# Designing an antibody Fv against a streptococcal helical hairpin protein

The target is a helical hairpin domain-containing protein from Streptococcus, or possibly one domain of it: MEERFNDKIESTHQELQRLDERLAYYHKIEGALLAIERMPENRLPATQLLDDLELPKDVMLADITQAIERFELERDALQEFFEDTLKTYTTYQEMKDHLKSREASTHKQETEEKSL

The starting binder is an antibody Fv: VH: EVQLVESGGGLVQPGGSLRLSCAASGFKFSKFLMNWVRQAPGKGLEWVGEINVKKYKYTTHYAESVKGRFTISRDDSKNSLYLQMNSLKTEDTAVYYCARIVVRSASSLLDNNHNVPWGQGTTVTVSS VL: DIVMTQTPLSLSVTPGQPASISCKSSQSLFLFPGNNTLNWVLQKPGQSPQRLIYEGKNLDSGVPDRFSGSGSGTDFTLKISRVEAEDVGVYYCMQSKKRVTFGQGTKLEIK

Backbone model:
Amino acid sequence: MEERFNDKIESTHQELQRLDERLAYYHKIEGALLAIERMPENRLPATQLLDDLELPKDVMLADITQAIERFELERDALQEFFEDTLKTYTTYQEMKDHLKSREASTHKQETEEKSL
Amino acid sequence: EVQLVESGGGLVQPGGSLRLSCAASGFKFSKFLMNWVRQAPGKGLEWVGEINVKKYKYTTHYAESVKGRFTISRDDSKNSLYLQMNSLKTEDTAVYYCARIVVRSASSLLDNNHNVPWGQGTTVTVSS
Amino acid sequence: DIVMTQTPLSLSVTPGQPASISCKSSQSLFLFPGNNTLNWVLQKPGQSPQRLIYEGKNLDSGVPDRFSGSGSGTDFTLKISRVEAEDVGVYYCMQSKKRVTFGQGTKLEIK
């Protein structure tokens, strides 16, 4: 039980980091495409960034905006799942500790009754 | 357990209207973009449309074959997805599925067990 | 819209033999370097569709490793190294880069 929660927490955290990486990548592309659109006469720095990122020639700003939107949806859902998983794990640990405490008290009471 | 259950299908005449429902359970419905997909008898899968979440103002998109006739809506408080179908045509005859179609695998972690299955579908027959 | 074209549309395979299905898109399905917005979906007889592969090559949980996906850009392949009786059904490629679209489907049958 505890090992399953720890594996889930770690894998979810790693996935959140992966999603953040992909969002950062898309935000760089979005910024470059917006700069080209707004100042086409001053486009060289932005086009160099896009070349460094090795984008396909047919990538459009709308495609990137939609990708950001969909990845943000997944990130938000995964963040909530991560927080719920942490809460469940904390509750499980508290319950486990409570049951151990009750077992110790019961065993002590039974031993004392037998001594008397 | 993750479930999607469609309902509201039936027999309707051309030009008629029908409203489909999809009840979602076992996942945080309000956090997911949702889709309608249909399959005509003996044919392949055809995307009908999508509806985004509250953060993105429930924006909808539709296949050209249904645009202007179909309306997708959702009620996050009831974990429910809807498809209002107006001005129905015989070519709209199909099994209609609701589906959670995502860009990434991150959604598989949200179920604890497996990917969200598609529902069983609900049958719409448009015939005179 | 992105048009998805599958070949073949029907495939009859002796059990234990390999199978290969091709999917071509009218536009690049690029999402991230090395990943694509292509999915493979199986509809078994009398059942609802289920996803097998996401992002071009990643197996969903519970999918046997005899399935593999490959390709990038506009050209993608689903392979089954050794077909089993349980693999019967219609296979669809599906893109989720933009408005979702499906290939025509490939019906896999056992000889």

Numbering is sequential along each chain. Every structure and every effect described here is computed rather than measured.

The site is mostly helical. The heavy chain follows the target from E69 to D84, where acidic side chains surround the hydrophobic F71, L73, A77 and L78, and its CDR-H3 reaches across to target K8 and E15. The light chain sets CDR-L1 against target R22, Y25 and Y26 and the loop around P56, while CDR-L3 offers lysines to target D63.

## Heavy-chain V53A and light-chain E55W

Heavy-chain V53A with light-chain E55W seems to hurt predicted binding. In the starting design the valine rests on target L73 and the glutamate forms a salt bridge with target R22. Alanine would reach less far and tryptophan has no charge, but the mutant cannot be placed reliably, and either replacement could be responsible.

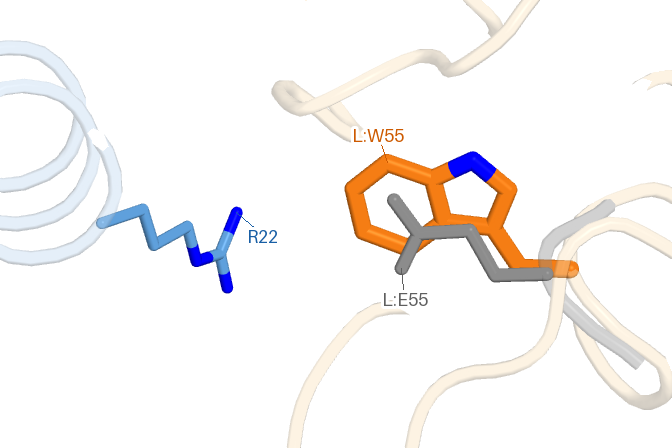
Light-chain E55W beside target R22, with the old side chain in gray, the new one in orange and the target residue in blue. The close-ups each come from a single predicted structure, whose polar contacts are dashed; only those that persist from model to model count as bonds in the text.

## Light-chain L31H

The binder with light-chain L31H is a weaker predicted hit than the best design so far, still the starting one. The leucine lies against target F71 and makes a backbone hydrogen bond to target Y26. The histidine's position is uncertain, though a polar ring is plausibly a poorer partner for this aromatic patch.

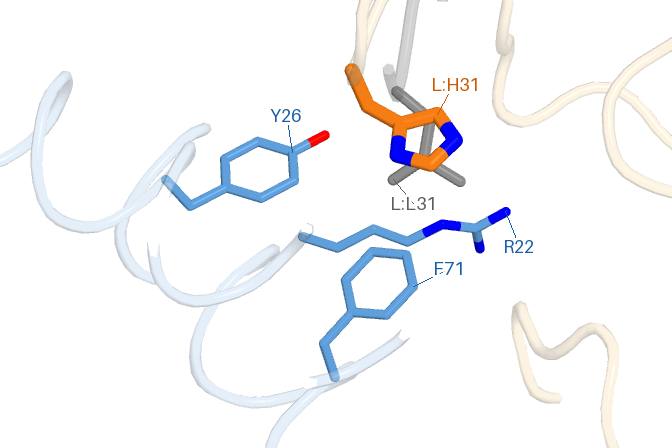
Light-chain L31H with target R22, Y26 and F71.

## Heavy-chain V53I and light-chain E55N

Against the same baseline, heavy-chain V53I with light-chain E55N lowers predicted affinity. Isoleucine adds a little bulk where valine meets target L73, and neutral asparagine cannot keep the salt bridge to target R22. There is no dependable model of the new contacts, and the two effects cannot be separated.

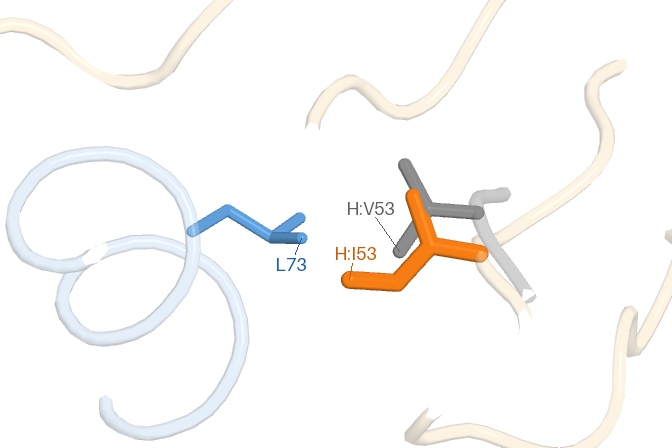
Heavy-chain V53I beside target L73.

## Heavy-chain V53F

Heavy-chain V53F alone is predicted to hurt binding. How this mutant sits is unresolved, but here the cost belongs to a single position. Valine may simply be the size that fits against target L73, which would also agree with the alanine and isoleucine mutants.

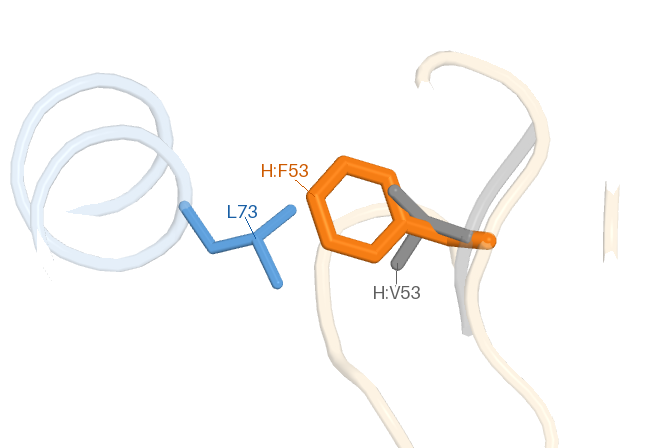
Heavy-chain V53F, laid onto the earlier design's pose, beside target L73.

## Heavy-chain V102T and S105T, light-chain L31I

With heavy-chain V102T and S105T and light-chain L31I, the binder is a stronger predicted hit, and all three are carried forward. Heavy-chain V102 only grazes target E74, and heavy-chain S105 has no lasting contact. Afterwards T102 packs against that glutamate and T105 hydrogen-bonds to it, as threonine's methyl and hydroxyl groups allow. Light-chain I31 lies against target Y26 and A67, in place of leucine's packing on F71 and backbone bond to Y26. Closer engagement of E74 is a likely contributor, although no replacement is tested alone.

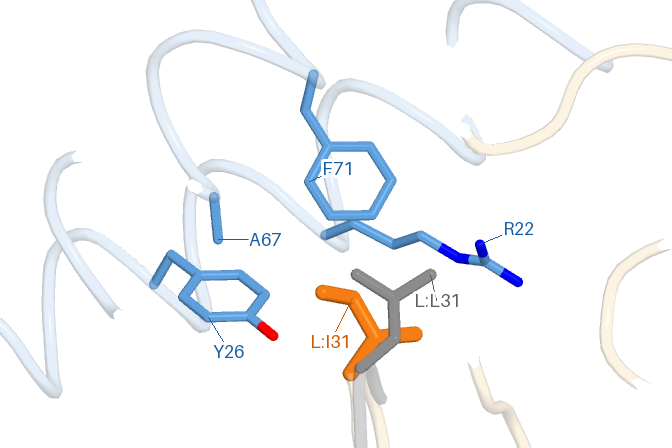
Light-chain L31I among target R22, Y26, A67 and F71.

## Heavy-chain F32L, V103K and T105N

Relative to the best design so far, heavy-chain F32L, V103K and T105N sharply lower predicted affinity. Beforehand, F32 covers target A77, V103 packs against target R70 and F71, and T105 bonds to target E74. The mutant has no trustworthy placement. A lysine beside the positive R70 is an obvious suspect, but the other replacements may share the blame.

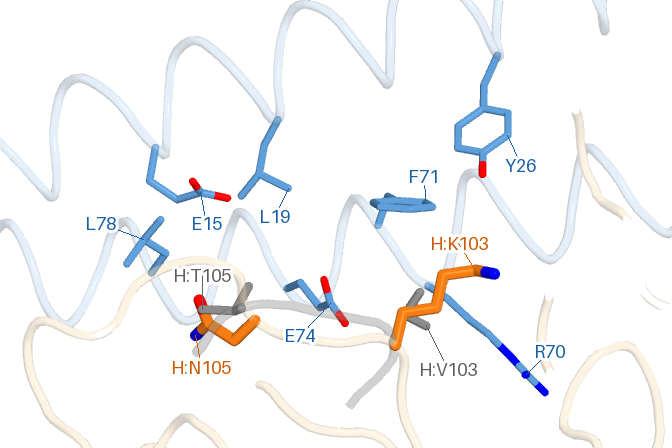
Heavy-chain V103K and T105N with nearby target residues, including R70, F71 and E74.

## Light-chain F30I and I31R

Light-chain F30I with I31R seems to hurt predicted binding badly. The phenylalanine sits on target P56, and the isoleucine on target Y26 and A67. Losing a ring against proline and bringing a charge into a largely nonpolar contact could both be costly, though the modelled complex is too uncertain to show either.

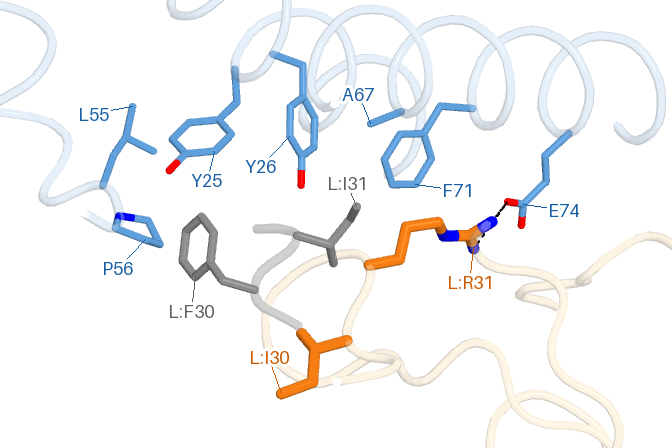
Light-chain F30I and I31R with nearby target residues, including Y26, P56 and A67.

## Light-chain F32G and G34F

The binder with light-chain F32G and G34F is a stronger predicted hit and becomes the best design so far. In effect, the aromatic ring moves two places along CDR-L1. F34 takes over the packing against target R22 and Y25 and adds a backbone hydrogen bond to R22, while G32 merely brushes the surface.

Nearby, light-chain N35 gains a backbone bond to target Y26 and contact with F71, and light-chain I31 reaches target D63. Heavy-chain T102 loses its packing on target E74, and heavy-chain V103 its backbone bond there. The pair probably lets CDR-L1 settle more favorably as a whole.

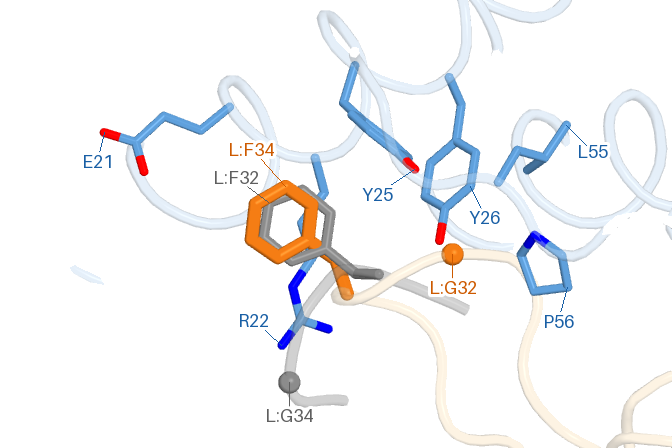
Light-chain F32G and G34F with nearby target residues, including R22, Y25 and Y26.

## Light-chain G32N

From this new baseline, light-chain G32N greatly lowers predicted affinity. The glycine only skims target Y25, Y26, L55 and P56, so its contacts do not explain the loss, and the mutant cannot be positioned with confidence. Although the earlier loop accommodates phenylalanine here, the rearranged one may need glycine's small size or backbone freedom.

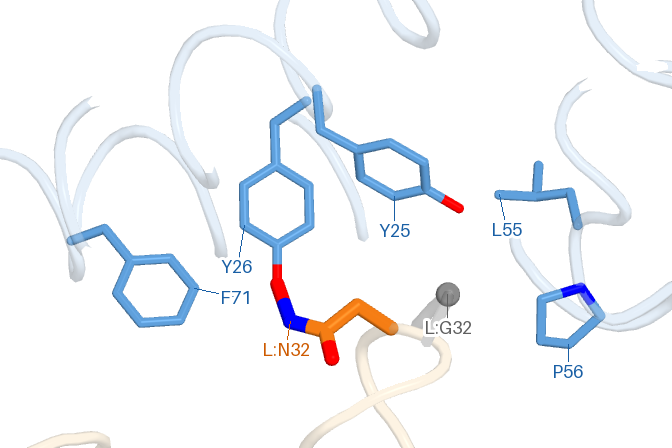
Light-chain G32N with target Y25, Y26, L55, P56 and F71.

## Light-chain I31F and P33Y

Light-chain I31F with P33Y is predicted to hurt binding severely. The isoleucine touches target D63 and makes a backbone bond to target Y26, while the proline lies against target Y25. Two more aromatic rings may crowd the loop, and losing proline may loosen it, but no reliable structure emerges to check this.

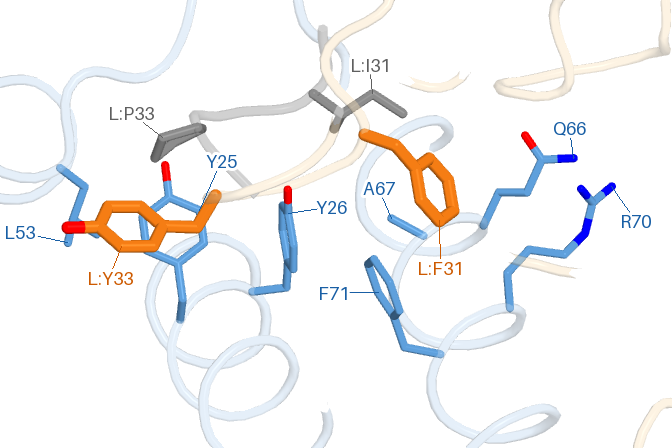
Light-chain I31F and P33Y, laid onto the earlier design's pose, with target residues including Y25, Y26 and F71.

## Heavy-chain K31N and L110I

With heavy-chain K31N and L110I, the predicted hit is comparable to the best design so far, and neither is kept. Asparagine still rests on target A77 and exchanges lysine's salt bridge to target E80 for a hydrogen bond. Isoleucine meets target L78 as leucine does, and heavy-chain T105 gains packing on target E74. Both replacements appear to preserve the essential contacts.

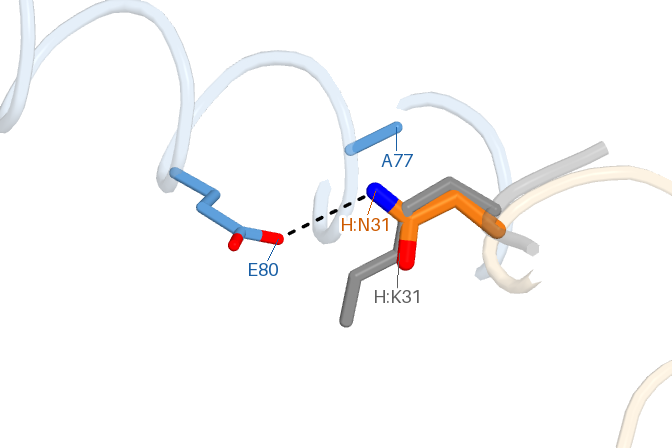
Heavy-chain K31N beside target A77 and E80.

## Light-chain S96Q

With the best design so far as the baseline, light-chain S96Q raises predicted affinity and is carried forward. The serine in CDR-L3 scarcely reaches target R70, whereas the glutamine makes a backbone hydrogen bond to target Q66. Heavy-chain T102 regains its packing on target E74, and heavy-chain V103 on target R70 and F71. In exchange, heavy-chain R104 stops packing on E74, and light-chain I31 loses its bond to target Y26 and its contact with D63. The benefit may therefore come partly from a shift across the interface.

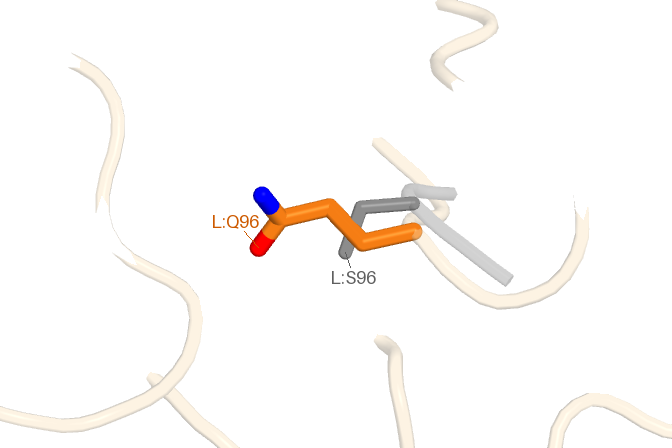
Light-chain S96Q, with no target residue close enough to be drawn.

## Heavy-chain K31N and T102S, light-chain P33G

Together, heavy-chain K31N and T102S and light-chain P33G seem not to matter for predicted binding, and are left behind. Heavy-chain N31 holds target E80 by a hydrogen bond, without lysine's packing or salt bridge, and heavy-chain S102 has little of threonine's contact with target E74. Light-chain G33 trades proline's packing on target Y25 and E54 for a backbone bond to Y25.

Elsewhere, among other shifts, heavy-chain T105 gains a hydrogen bond to target E15 and heavy-chain K28 loses its salt bridge to target D84. Gains and losses presumably balance.

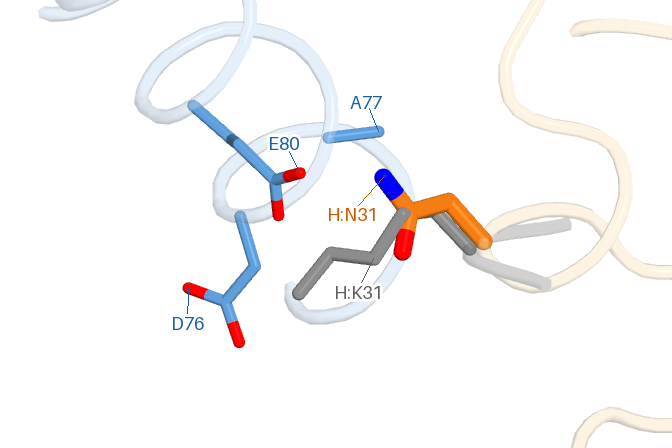
Heavy-chain K31N with target D76, A77 and E80.

## Heavy-chain R104S

The binder with heavy-chain R104S is a comparable predicted hit, so the arginine stays. It pairs with target E15 and packs on target F71, but also sits near the positive target residues R18 and R22. Serine keeps the backbone bond to target E74 and adds a side-chain hydrogen bond to it. Other CDR-H3 residues gain contacts while CDR-H1 loses some. Relief from repulsion may offset the missing salt bridge.

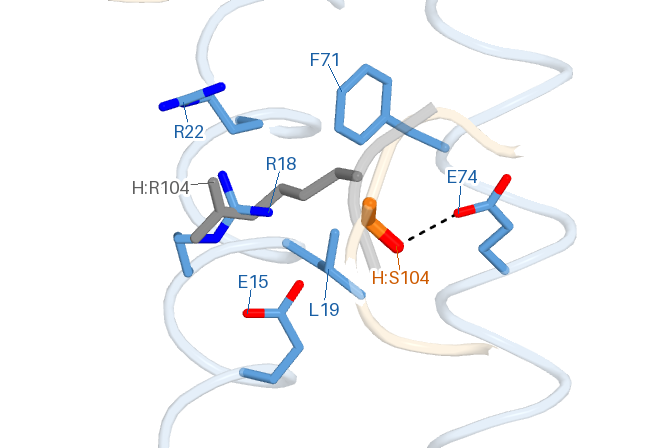
Heavy-chain R104S among target E15, R18, L19, R22, F71 and E74.

## Heavy-chain T102Y and light-chain E55G

Compared with the best design so far, heavy-chain T102Y with light-chain E55G lowers predicted affinity. The tyrosine packs against target R70 instead of E74, while heavy-chain L33 and V103 lose their packing on R70, and V103 also leaves target F71. Glycine removes the salt bridge to target R22, and new CDR-L1 contacts do not compensate. Crowding by the ring, the lost charge, or both could account for the result.

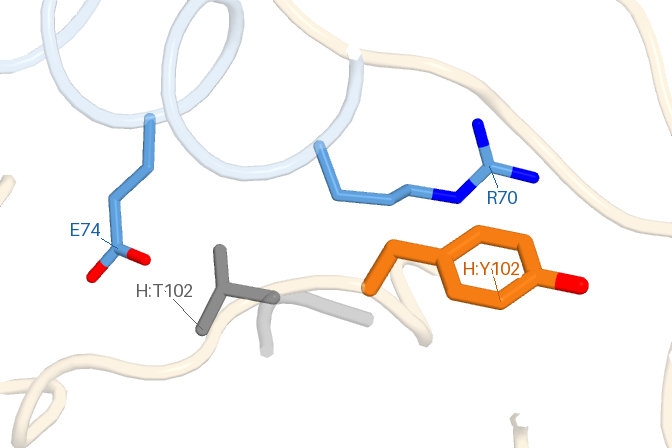
Heavy-chain T102Y beside target R70 and E74.

## The final design

The overall best carries heavy-chain V102T and S105T with light-chain L31I, F32G, G34F and S96Q: VH: EVQLVESGGGLVQPGGSLRLSCAASGFKFSKFLMNWVRQAPGKGLEWVGEINVKKYKYTTHYAESVKGRFTISRDDSKNSLYLQMNSLKTEDTAVYYCARITVRTASSLLDNNHNVPWGQGTTVTVSS VL: DIVMTQTPLSLSVTPGQPASISCKSSQSLFIGPFNNTLNWVLQKPGQSPQRLIYEGKNLDSGVPDRFSGSGSGTDFTLKISRVEAEDVGVYYCMQQKKRVTFGQGTKLEIK

It is predicted to bind far better than the starting design, and its interface is modelled with moderate confidence.

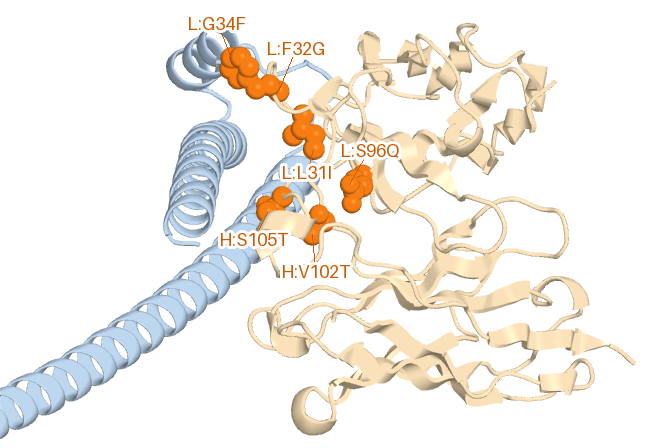
The whole final complex, with the target in pale blue, the binder in pale orange and side chains that differ from the start as orange spheres.

## What this target wants from a binder

The predictions favor compact hydrophobic side chains at the center of the site: heavy-chain V53 on target L73, heavy-chain V103 on target R70 and F71, and leucine or isoleucine at heavy-chain 110 on target L78. Small hydroxyl-bearing residues at heavy-chain 102 and 105 suit target E74. Complementary charges surround these, with heavy-chain lysines facing the acidic helix, heavy-chain E50 facing target R70 and light-chain E55 facing target R22. The positive charges at heavy-chain 31 and 104 appear dispensable when a hydrogen bond takes their place.

In the light chain, the favored arrangement around target R22, Y25 and Y26 is an aliphatic residue at 31, glycine at 32 and phenylalanine at 34, with glutamine at 96 toward target Q66.

The clearest things to avoid are phenylalanine at heavy-chain 53, histidine at light-chain 31 and asparagine at light-chain 32. The predictions also disfavor removing light-chain E55, adding bulk or charge to CDR-L1, and placing tyrosine at heavy-chain 102 or lysine at heavy-chain 103, although those replacements are seen only in combination with others.